Target, a DSBA oxidoreductase from *Streptomyces* (possibly one domain of the full protein): MSETTPPAPVVLDIWCDLQCPDCHQALTDVHALRARYGDRLDVRLRHFPLERHKHAYAAAQAAEEAYAQGVGWPYAEALLARTADLARAGESVLLDVARELGLDAEEFDTALIDGRHLLIVDADQAEGKAIGVTGTPTYVIGDERLDGGKSQEGLRARIEEIADRLVAARG
Starting binder, a 72-residue minibinder: SKKKKLIRKAEFIFKQLSEYSPEIKKVVKETRGESMIDRIEKVLKIFEEEKIPFAGMKEELEKLKKRLKKLQ

Modelled complex:
Amino acid sequence: MSETTPPAPVVLDIWCDLQCPDCHQALTDVHALRARYGDRLDVRLRHFPLERHKHAYAAAQAAEEAYAQGVGWPYAEALLARTADLARAGESVLLDVARELGLDAEEFDTALIDGRHLLIVDADQAEGKAIGVTGTPTYVIGDERLDGGKSQEGLRARIEEIADRLVAARG
Amino acid sequence: SKKKKLIRKAEFIFKQLSEYSPEIKKVVKETRGESMIDRIEKVLKIFEEEKIPFAGMKEELEKLKKRLKKLQ
């Protein structure tokens, strides 16, 4: 008797600061990678707010609330398209994006105030530091950490090369 | 009120930290009835003793303590 379960997806963690302009390319690549691999690749946003970015910590919490309301990646991508506005206007941008995406604005505003997502954000940042993340975006897939903070040229192709191998190994 | 909102946020942070640290869970339970300022100070001491890596939560607790002191 064969009792098999579906193989677990290959995980791609992307350590991001949502006020970081360099992370915008990473989230654009997320769409392409998810389309290419479907359920065989689990692309996860890992929070790494940088101290120099005044609103990054609040943006990370906002993205977690958007995720809880069912709209995680579109929210994060919308913020990254507006890093200059986020840097200048802060919380008003977070709420504007939530409204544009049809989120429950009252609950969203409450979540930004009451700190309900602080642990998730801090745990991501602590894990990132523990595995050697020092800048954003940083990618982790399999045993490889890939630094995208200075240049993202060829990086999606490298990720695809690794993912192809790992998916084949599980299949 | 402003003070009640600050206390509620501190309690929310305590709840999250209690899931991470058994010592914080113990201190949060044992300090019921103490002022929120005193409770925050005891939790922050555990942060230093256990080297808890949650910089954002630590900063928020420090901010809450300062704001609560101003409302005394």
């Amino acid at each position: 008797m064969s009792e098999t379960t579906p193989p677990a997806p290959v995980v791609l963690d992307i350590w991001c600061d949502l006020q970081c302009p360099d992370c915008h390319q990473a989230l654009t690549d997320v769409h392409a990678l998810r389309a290419r691999y479907g359920d065989r690749l689990d692309v996860r946003l890992r929070h790494f707010p940088l101290e120099r970015h005044k609103h990054a910590y609040a943006a990370a919490q906002a993205a977690e609330e958007a995720y809880a309301q069912g709209v995680g990646w579109p929210y994060a991508e919308a913020l990254l398209a507006r890093t200059a506005d986020l840097a200048r206007a802060g919380e008003s941008v977070l709420l504007d994006v939530a409204r544009e995406l049809g989120l429950d604005a009252e609950e969203f505003d409450t979540a930004l105030i009451d700190g309900r997502h602080l642990l998730i954000v801090d745990a991501d940042q602590a894990e990132g530091k523990a595995i050697g993340v020092t800048g954003t975006p940083t990618y982790v897939i399999g045993d490889e950490r890939l630094d995208g903070g200075k240049s993202q040229e060829g990086l999606r192709a490298r990720i695809e090369e690794i993912a192809d191998r790992l998916v084949a190994a599980r299949g | 009120s402003k003070k009640k909102k600050l206390i509620r946020k501190a309690e929310f942070i305590f709840k999250q930290l209690s899931e991470y640290s058994p010592e914080i869970k113990k201190v949060v339970k044992e300090t019921r009835g103490e002022s929120m300022i005193d409770r925050i100070e005891k939790v922050l001491k555990i942060f230093e003793e256990e080297k808890i890596p949650f910089a954002g939560m630590k900063e928020e607790l420090e901010k809450l303590k300062k704001r609560l002191k101003k409302l005394q």

The binder docks against a patch of the target made of Y57, I113, D114, L118, L119, D122, A123 and A126 in helices, with G115, R116 and H117 in loops. The patch is mixed: leucines and alanines make a greasy surface, D114 and D122 are acidic, R116 is basic, and some backbone groups are open to hydrogen bonds. The starting binder meets it with two stretches. In helix 1, the side chains of K9 and Q16 hydrogen-bond to target backbone, F12 lies against D114 and R116, and I13 reaches L118. Further along the chain, the loop residues P53 and F54 and the helix 4 residues G56, M57 and E60 cover the region from L118 to A126. All structures and all changes in binding described here are computed, not measured. The starting binder is the first baseline, and a mutant replaces it only when its predicted binding is better.

What does G56D do, putting an acidic side chain on the glycine at the start of the binder's helix 4?

It is predicted to be severely damaging, so the baseline stays as it is. In the baseline, the backbone of G56 hydrogen-bonds to the target's D122. The mutant has no dependable modelled pose, so its new contacts can't be read. A likely reason is that aspartate brings both a side chain and a negative charge to a spot beside D122, which is itself negative.

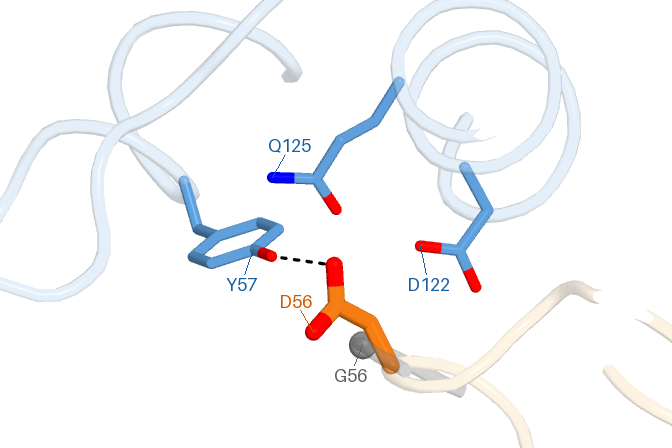
Close-up of G56D, with the old side chain in gray, the new one in orange and the target's Y57, D122 and Q125 in blue. Throughout, dashed lines are the polar contacts of just the one model drawn; the text follows the consensus of the predictions, so the two can differ.

Next along helix 4 is M57. How does the binder fare with M57E, which trades a greasy side chain for a charged one?

This substitution is predicted to weaken binding greatly, and the baseline is unchanged. M57 lies against the target's L118 and L119, while its backbone hydrogen-bonds to D122. With glutamate, the model no longer settles on a trustworthy arrangement. The probable cause is a negative charge placed among leucines and close to an acidic residue.

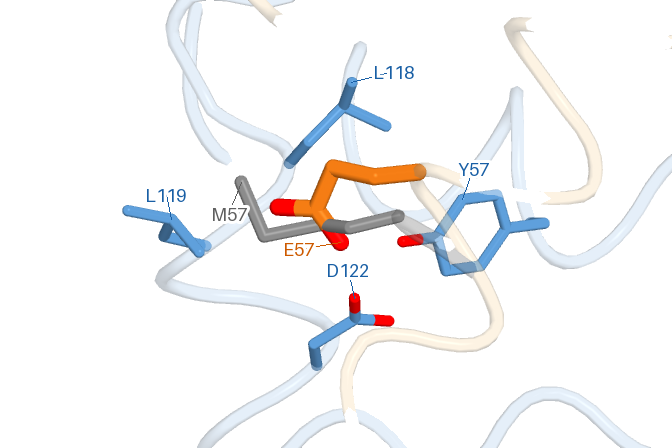
Close-up of M57E, with the target's L118, L119, D122 and Y57.

F54 sits in the loop just before helix 4. What follows from F54S, a large aromatic ring exchanged for a small polar group?

Binding is predicted to weaken greatly, and the baseline holds. F54 covers four target residues: L119, D122, A123 and A126. The serine mutant gives no reliable pose in which to look for replacements. Serine is probably too small and too polar to fill the space the ring occupies against this largely greasy surface.

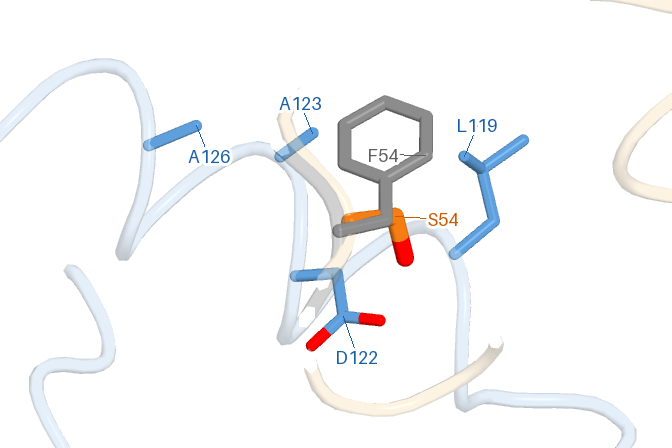
Close-up of F54S, laid onto the earlier design's pose, with the target's L119, D122, A123 and A126.

Back at position 57, what does M57I do, swapping one greasy side chain for a branched one?

The substitution is predicted to be advantageous, and the baseline now carries I57. Isoleucine keeps the contacts with the target's L118 and L119 and also lies against D122, and the backbone hydrogen bond to D122 remains. The gain plausibly comes from this added contact, made without giving up the greasy character that suits the leucines.

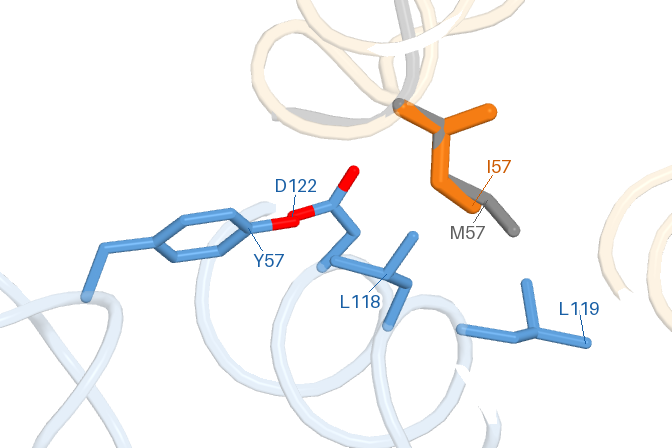
Close-up of M57I, with the target's L118, L119, D122 and Y57.

Could a long, positively charged side chain serve in the loop? The mutant is F54K.

It is predicted to be highly damaging, and the baseline with I57 is kept. Again F54's contacts with L119, D122, A123 and A126 are at stake, and again the model offers no confident placement for the mutant. Lysine could in principle attract the acidic D122, but that doesn't appear to make up for the lost aromatic surface.

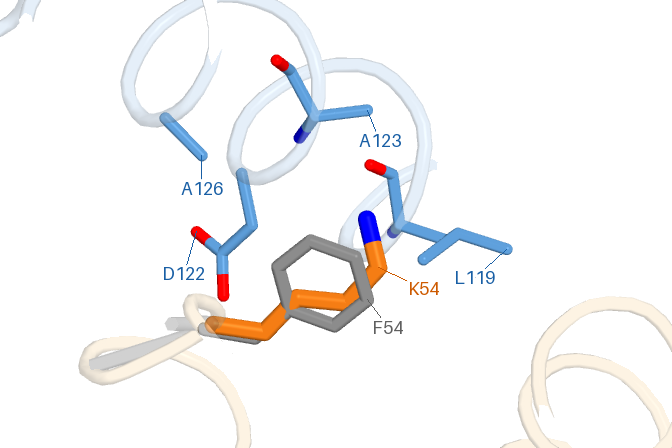
Close-up of F54K, laid onto the earlier design's pose, with the target's L119, D122, A123 and A126.

Histidine keeps a ring but makes it smaller and more polar. What is the effect of F54H?

Here too the prediction is a large loss of binding, and the baseline stays. The phenylalanine touches the same four target residues as before, while the histidine mutant has no pose firm enough to interpret. An aromatic ring alone seems not to be enough; the likely difference is that phenylalanine's ring is larger and fully greasy.

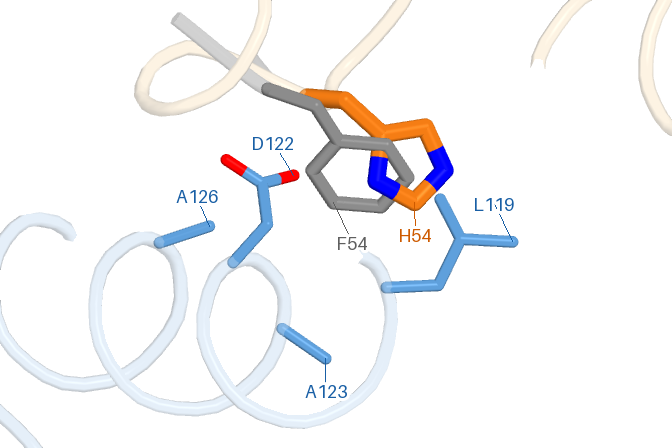
Close-up of F54H, with the target's L119, D122, A123 and A126.

At the start of helix 4, what does G56K do, giving the glycine a long basic side chain?

It is predicted to be damaging, though less drastically than G56D, and the baseline is retained. This time the pose is readable: K56 lies against the target's Y57 and D122, and the backbone hydrogen bond to D122 survives. So the mutant has more contacts yet a poorer prediction. The contacts don't explain this; one possibility is that any sizeable side chain is a burden here.

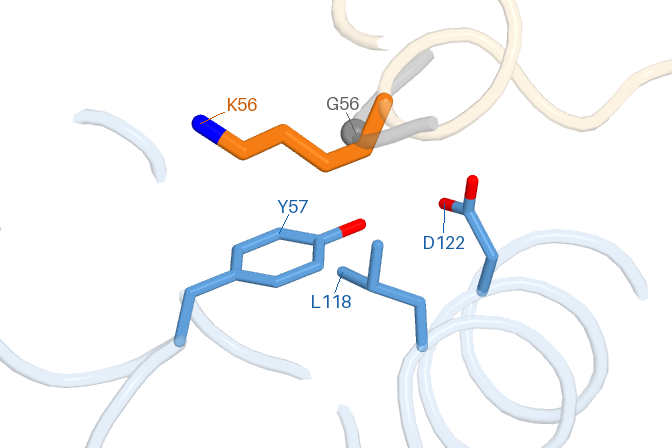
Close-up of G56K, with the target's Y57, L118 and D122.

M36 lies in helix 3 and has no steady contact with the target. What comes of M36L, a change between two greasy residues?

The mutant is predicted to bind better, and the baseline now carries L36 along with I57. L36 doesn't touch the target either. What changes is elsewhere: the binder's R8, in helix 1, now forms a salt bridge with the target's D114, although it also comes close to R116, which has the same charge. The salt bridge may account for the gain, but how a residue so far from the interface would bring it about is not clear from the contacts.

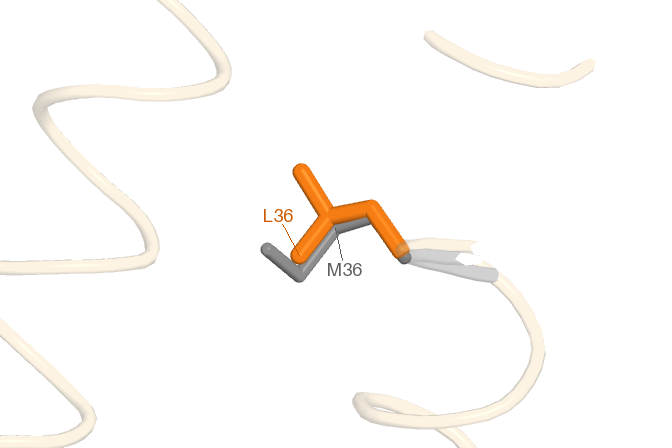
Close-up of M36L, where no target residue is close enough to be drawn.

K5 sits near the beginning of helix 1, without a steady target contact. What does K5M do, replacing its charge with a greasy side chain?

It is predicted to be tolerated, with binding about the same, so the baseline doesn't change. Methionine does gain a contact, with the target's I113, which is a sensible greasy pairing. Why this brings no predicted benefit isn't evident from the contacts.

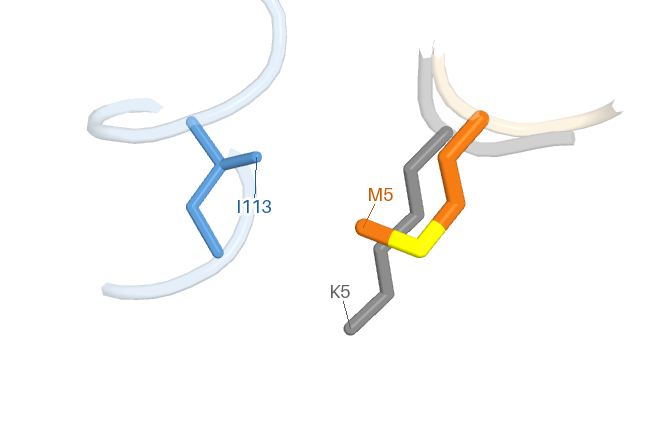
Close-up of K5M, with the target's I113.

Further along helix 1, how does Q16Y fare, with an aromatic ring in place of an amide?

Binding is predicted to weaken greatly, and the baseline remains. In the baseline, the side chain of Q16 hydrogen-bonds to the backbone of the target's G115, L118 and L119, and it also lies against R116 and L119. The tyrosine mutant has no pose that can be trusted. The likely reason is that a bulky ring can't stand in for a compact amide that serves several backbone groups at once.

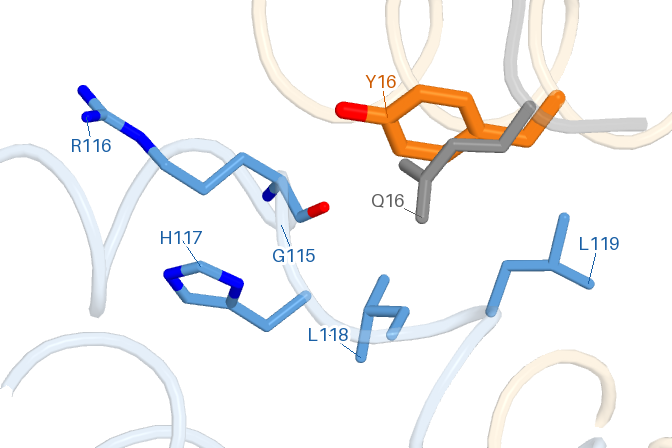
Close-up of Q16Y, with the target's G115, R116, H117, L118 and L119.

A55 lies at the start of helix 4, between F54 and G56. What does A55L do, making this small side chain larger and greasier?

The substitution is predicted to be tolerated: binding is about the same, and the baseline is kept. A55 only grazes the target's D122, and L55 does little more, grazing D122 and K129. Both are charged residues, which offer a greasy side chain little, so the flat result is unsurprising.

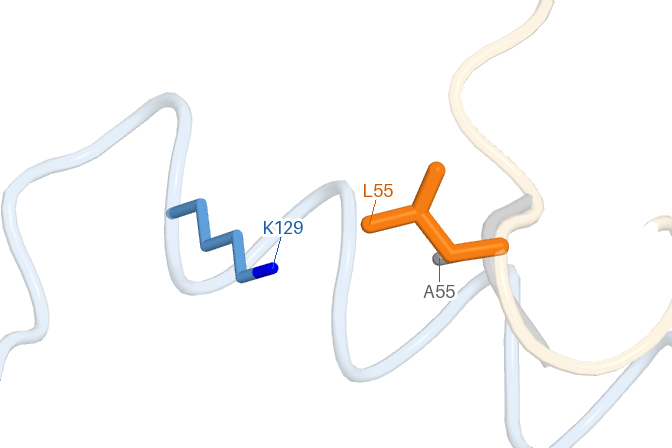
Close-up of A55L, with the target's K129.

What happens to binding with R8Y, where helix 1 loses a positive charge and gains an aromatic ring?

It is predicted to be damaging, and the baseline keeps R8. The arginine lies against the target's D114 and forms a salt bridge with it, despite having R116 nearby. Y8 makes no steady contact with the target. Losing the attraction between opposite charges is the simplest explanation.

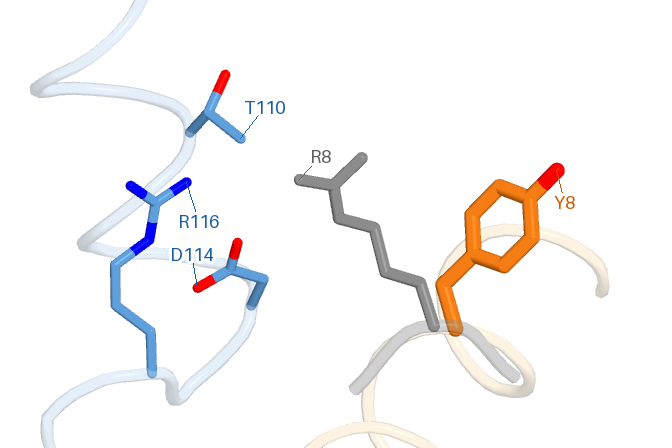
Close-up of R8Y, with the target's T110, D114 and R116.

Valine is greasy, like phenylalanine, but much smaller. What does F54V do in the loop?

The mutant is predicted to bind far more weakly, and the baseline is unaltered. V54 still lies against the target's L119 and D122 but loses A123 and A126. The binder's Y20 picks up a contact with L119, which evidently doesn't compensate. Size probably matters here as well as greasiness.

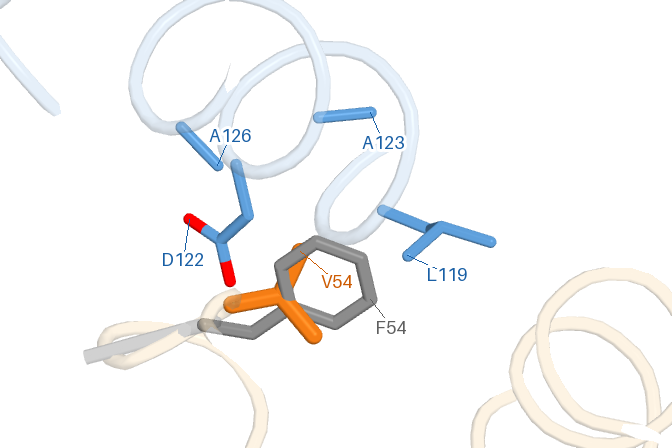
Close-up of F54V, with the target's L119, D122, A123 and A126.

F12 is the aromatic residue in helix 1. What is the result of F12N, which puts a small polar amide in its place?

This substitution is predicted to strengthen binding, and the baseline now carries N12, L36 and I57. F12 lies against the target's D114 and R116. N12 gives up that packing, but its side chain hydrogen-bonds to the backbone of D114, and the binder's neighboring K9 now reaches G115. A polar side chain plausibly suits this charged part of the surface better than a greasy ring does.

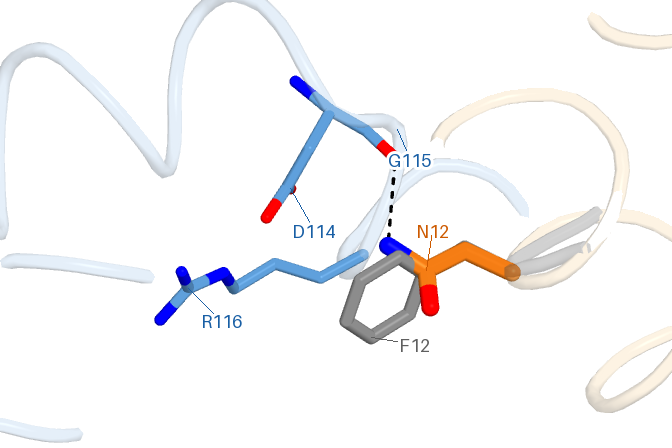
Close-up of F12N, with the target's D114, G115 and R116.

Position 57 now holds isoleucine. What does I57Y do, bringing in a large aromatic ring with a hydroxyl group?

It is predicted to be severely damaging, and the baseline keeps I57. The isoleucine lies against the target's L118, L119 and D122, with its backbone hydrogen-bonded to D122. For tyrosine, the model finds no arrangement it can stand behind. The ring is probably too bulky for a place that methionine and isoleucine both fill acceptably.

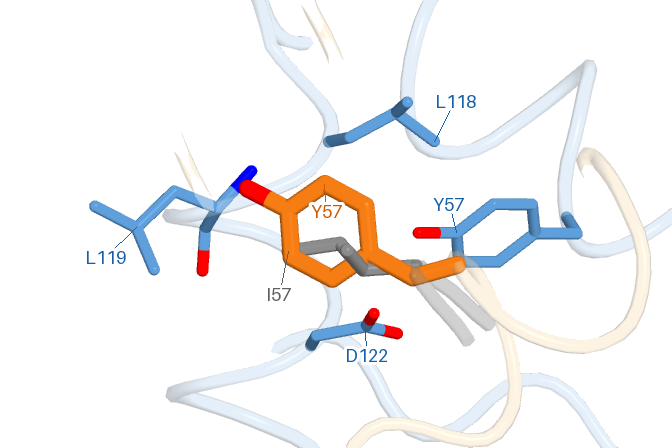
Close-up of I57Y, with the target's L118, L119, D122 and Y57.

And what does A55K do, adding a positive charge at the start of helix 4?

It is predicted to be tolerated, with binding essentially level, so the baseline stands. In place of A55's slight touch on D122, K55 forms a salt bridge with the target's E51. The charges are well matched, yet no benefit is predicted, and the contacts alone don't say why.

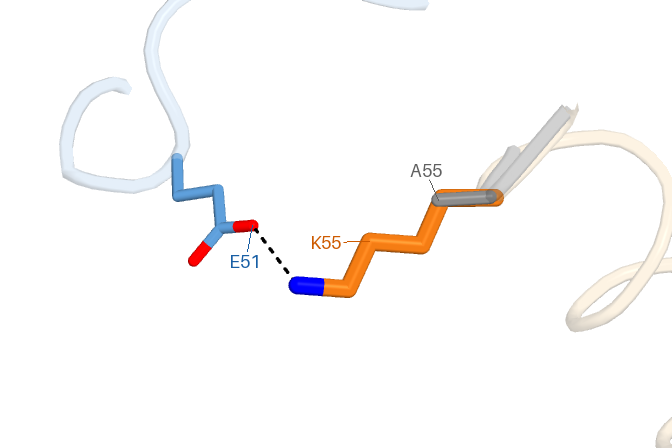
Close-up of A55K, with the target's E51.

The best design overall is therefore the baseline carrying F12N, M36L and M57I, which is predicted to bind far more strongly than the starting binder.

Final binder: SKKKKLIRKAENIFKQLSEYSPEIKKVVKETRGESLIDRIEKVLKIFEEEKIPFAGIKEELEKLKKRLKKLQ

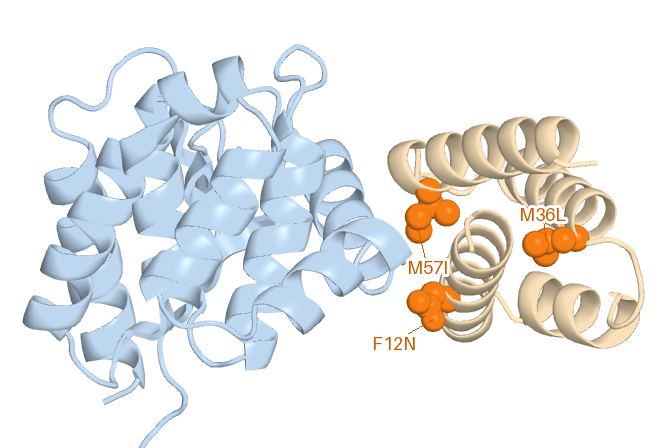
The whole final complex, with the target in pale blue, the binder in pale orange and the side chains that differ from the start as orange spheres.

What does this target want from a binder? The predictions favor a large, fully greasy aromatic at position 54, against L119, D122, A123 and A126: serine, lysine, histidine and valine are all predicted to be far worse than phenylalanine. Position 57 calls for a mid-sized greasy side chain facing L118 and L119. Isoleucine is favored over methionine, while charged glutamate and bulky tyrosine are best avoided. Position 56 is best left as glycine, since both an acid and a base are predicted to weaken binding there, the acid more so.

Helix 1 faces the more polar end of the site. Position 16 favors glutamine, whose side chain hydrogen-bonds to target backbone, over tyrosine. Position 12 favors asparagine over phenylalanine, next to D114 and R116. Position 8 favors arginine over tyrosine, probably for its charge near D114, although in the final model R8 only lies against D114 and no salt bridge is seen.

Positions 5 and 55 matter less: the substitutions there add contacts without predicted gain, a reminder that more contacts need not mean better binding. Position 36 carries the opposite reminder. Leucine is favored there without touching the target, for reasons the contacts leave open.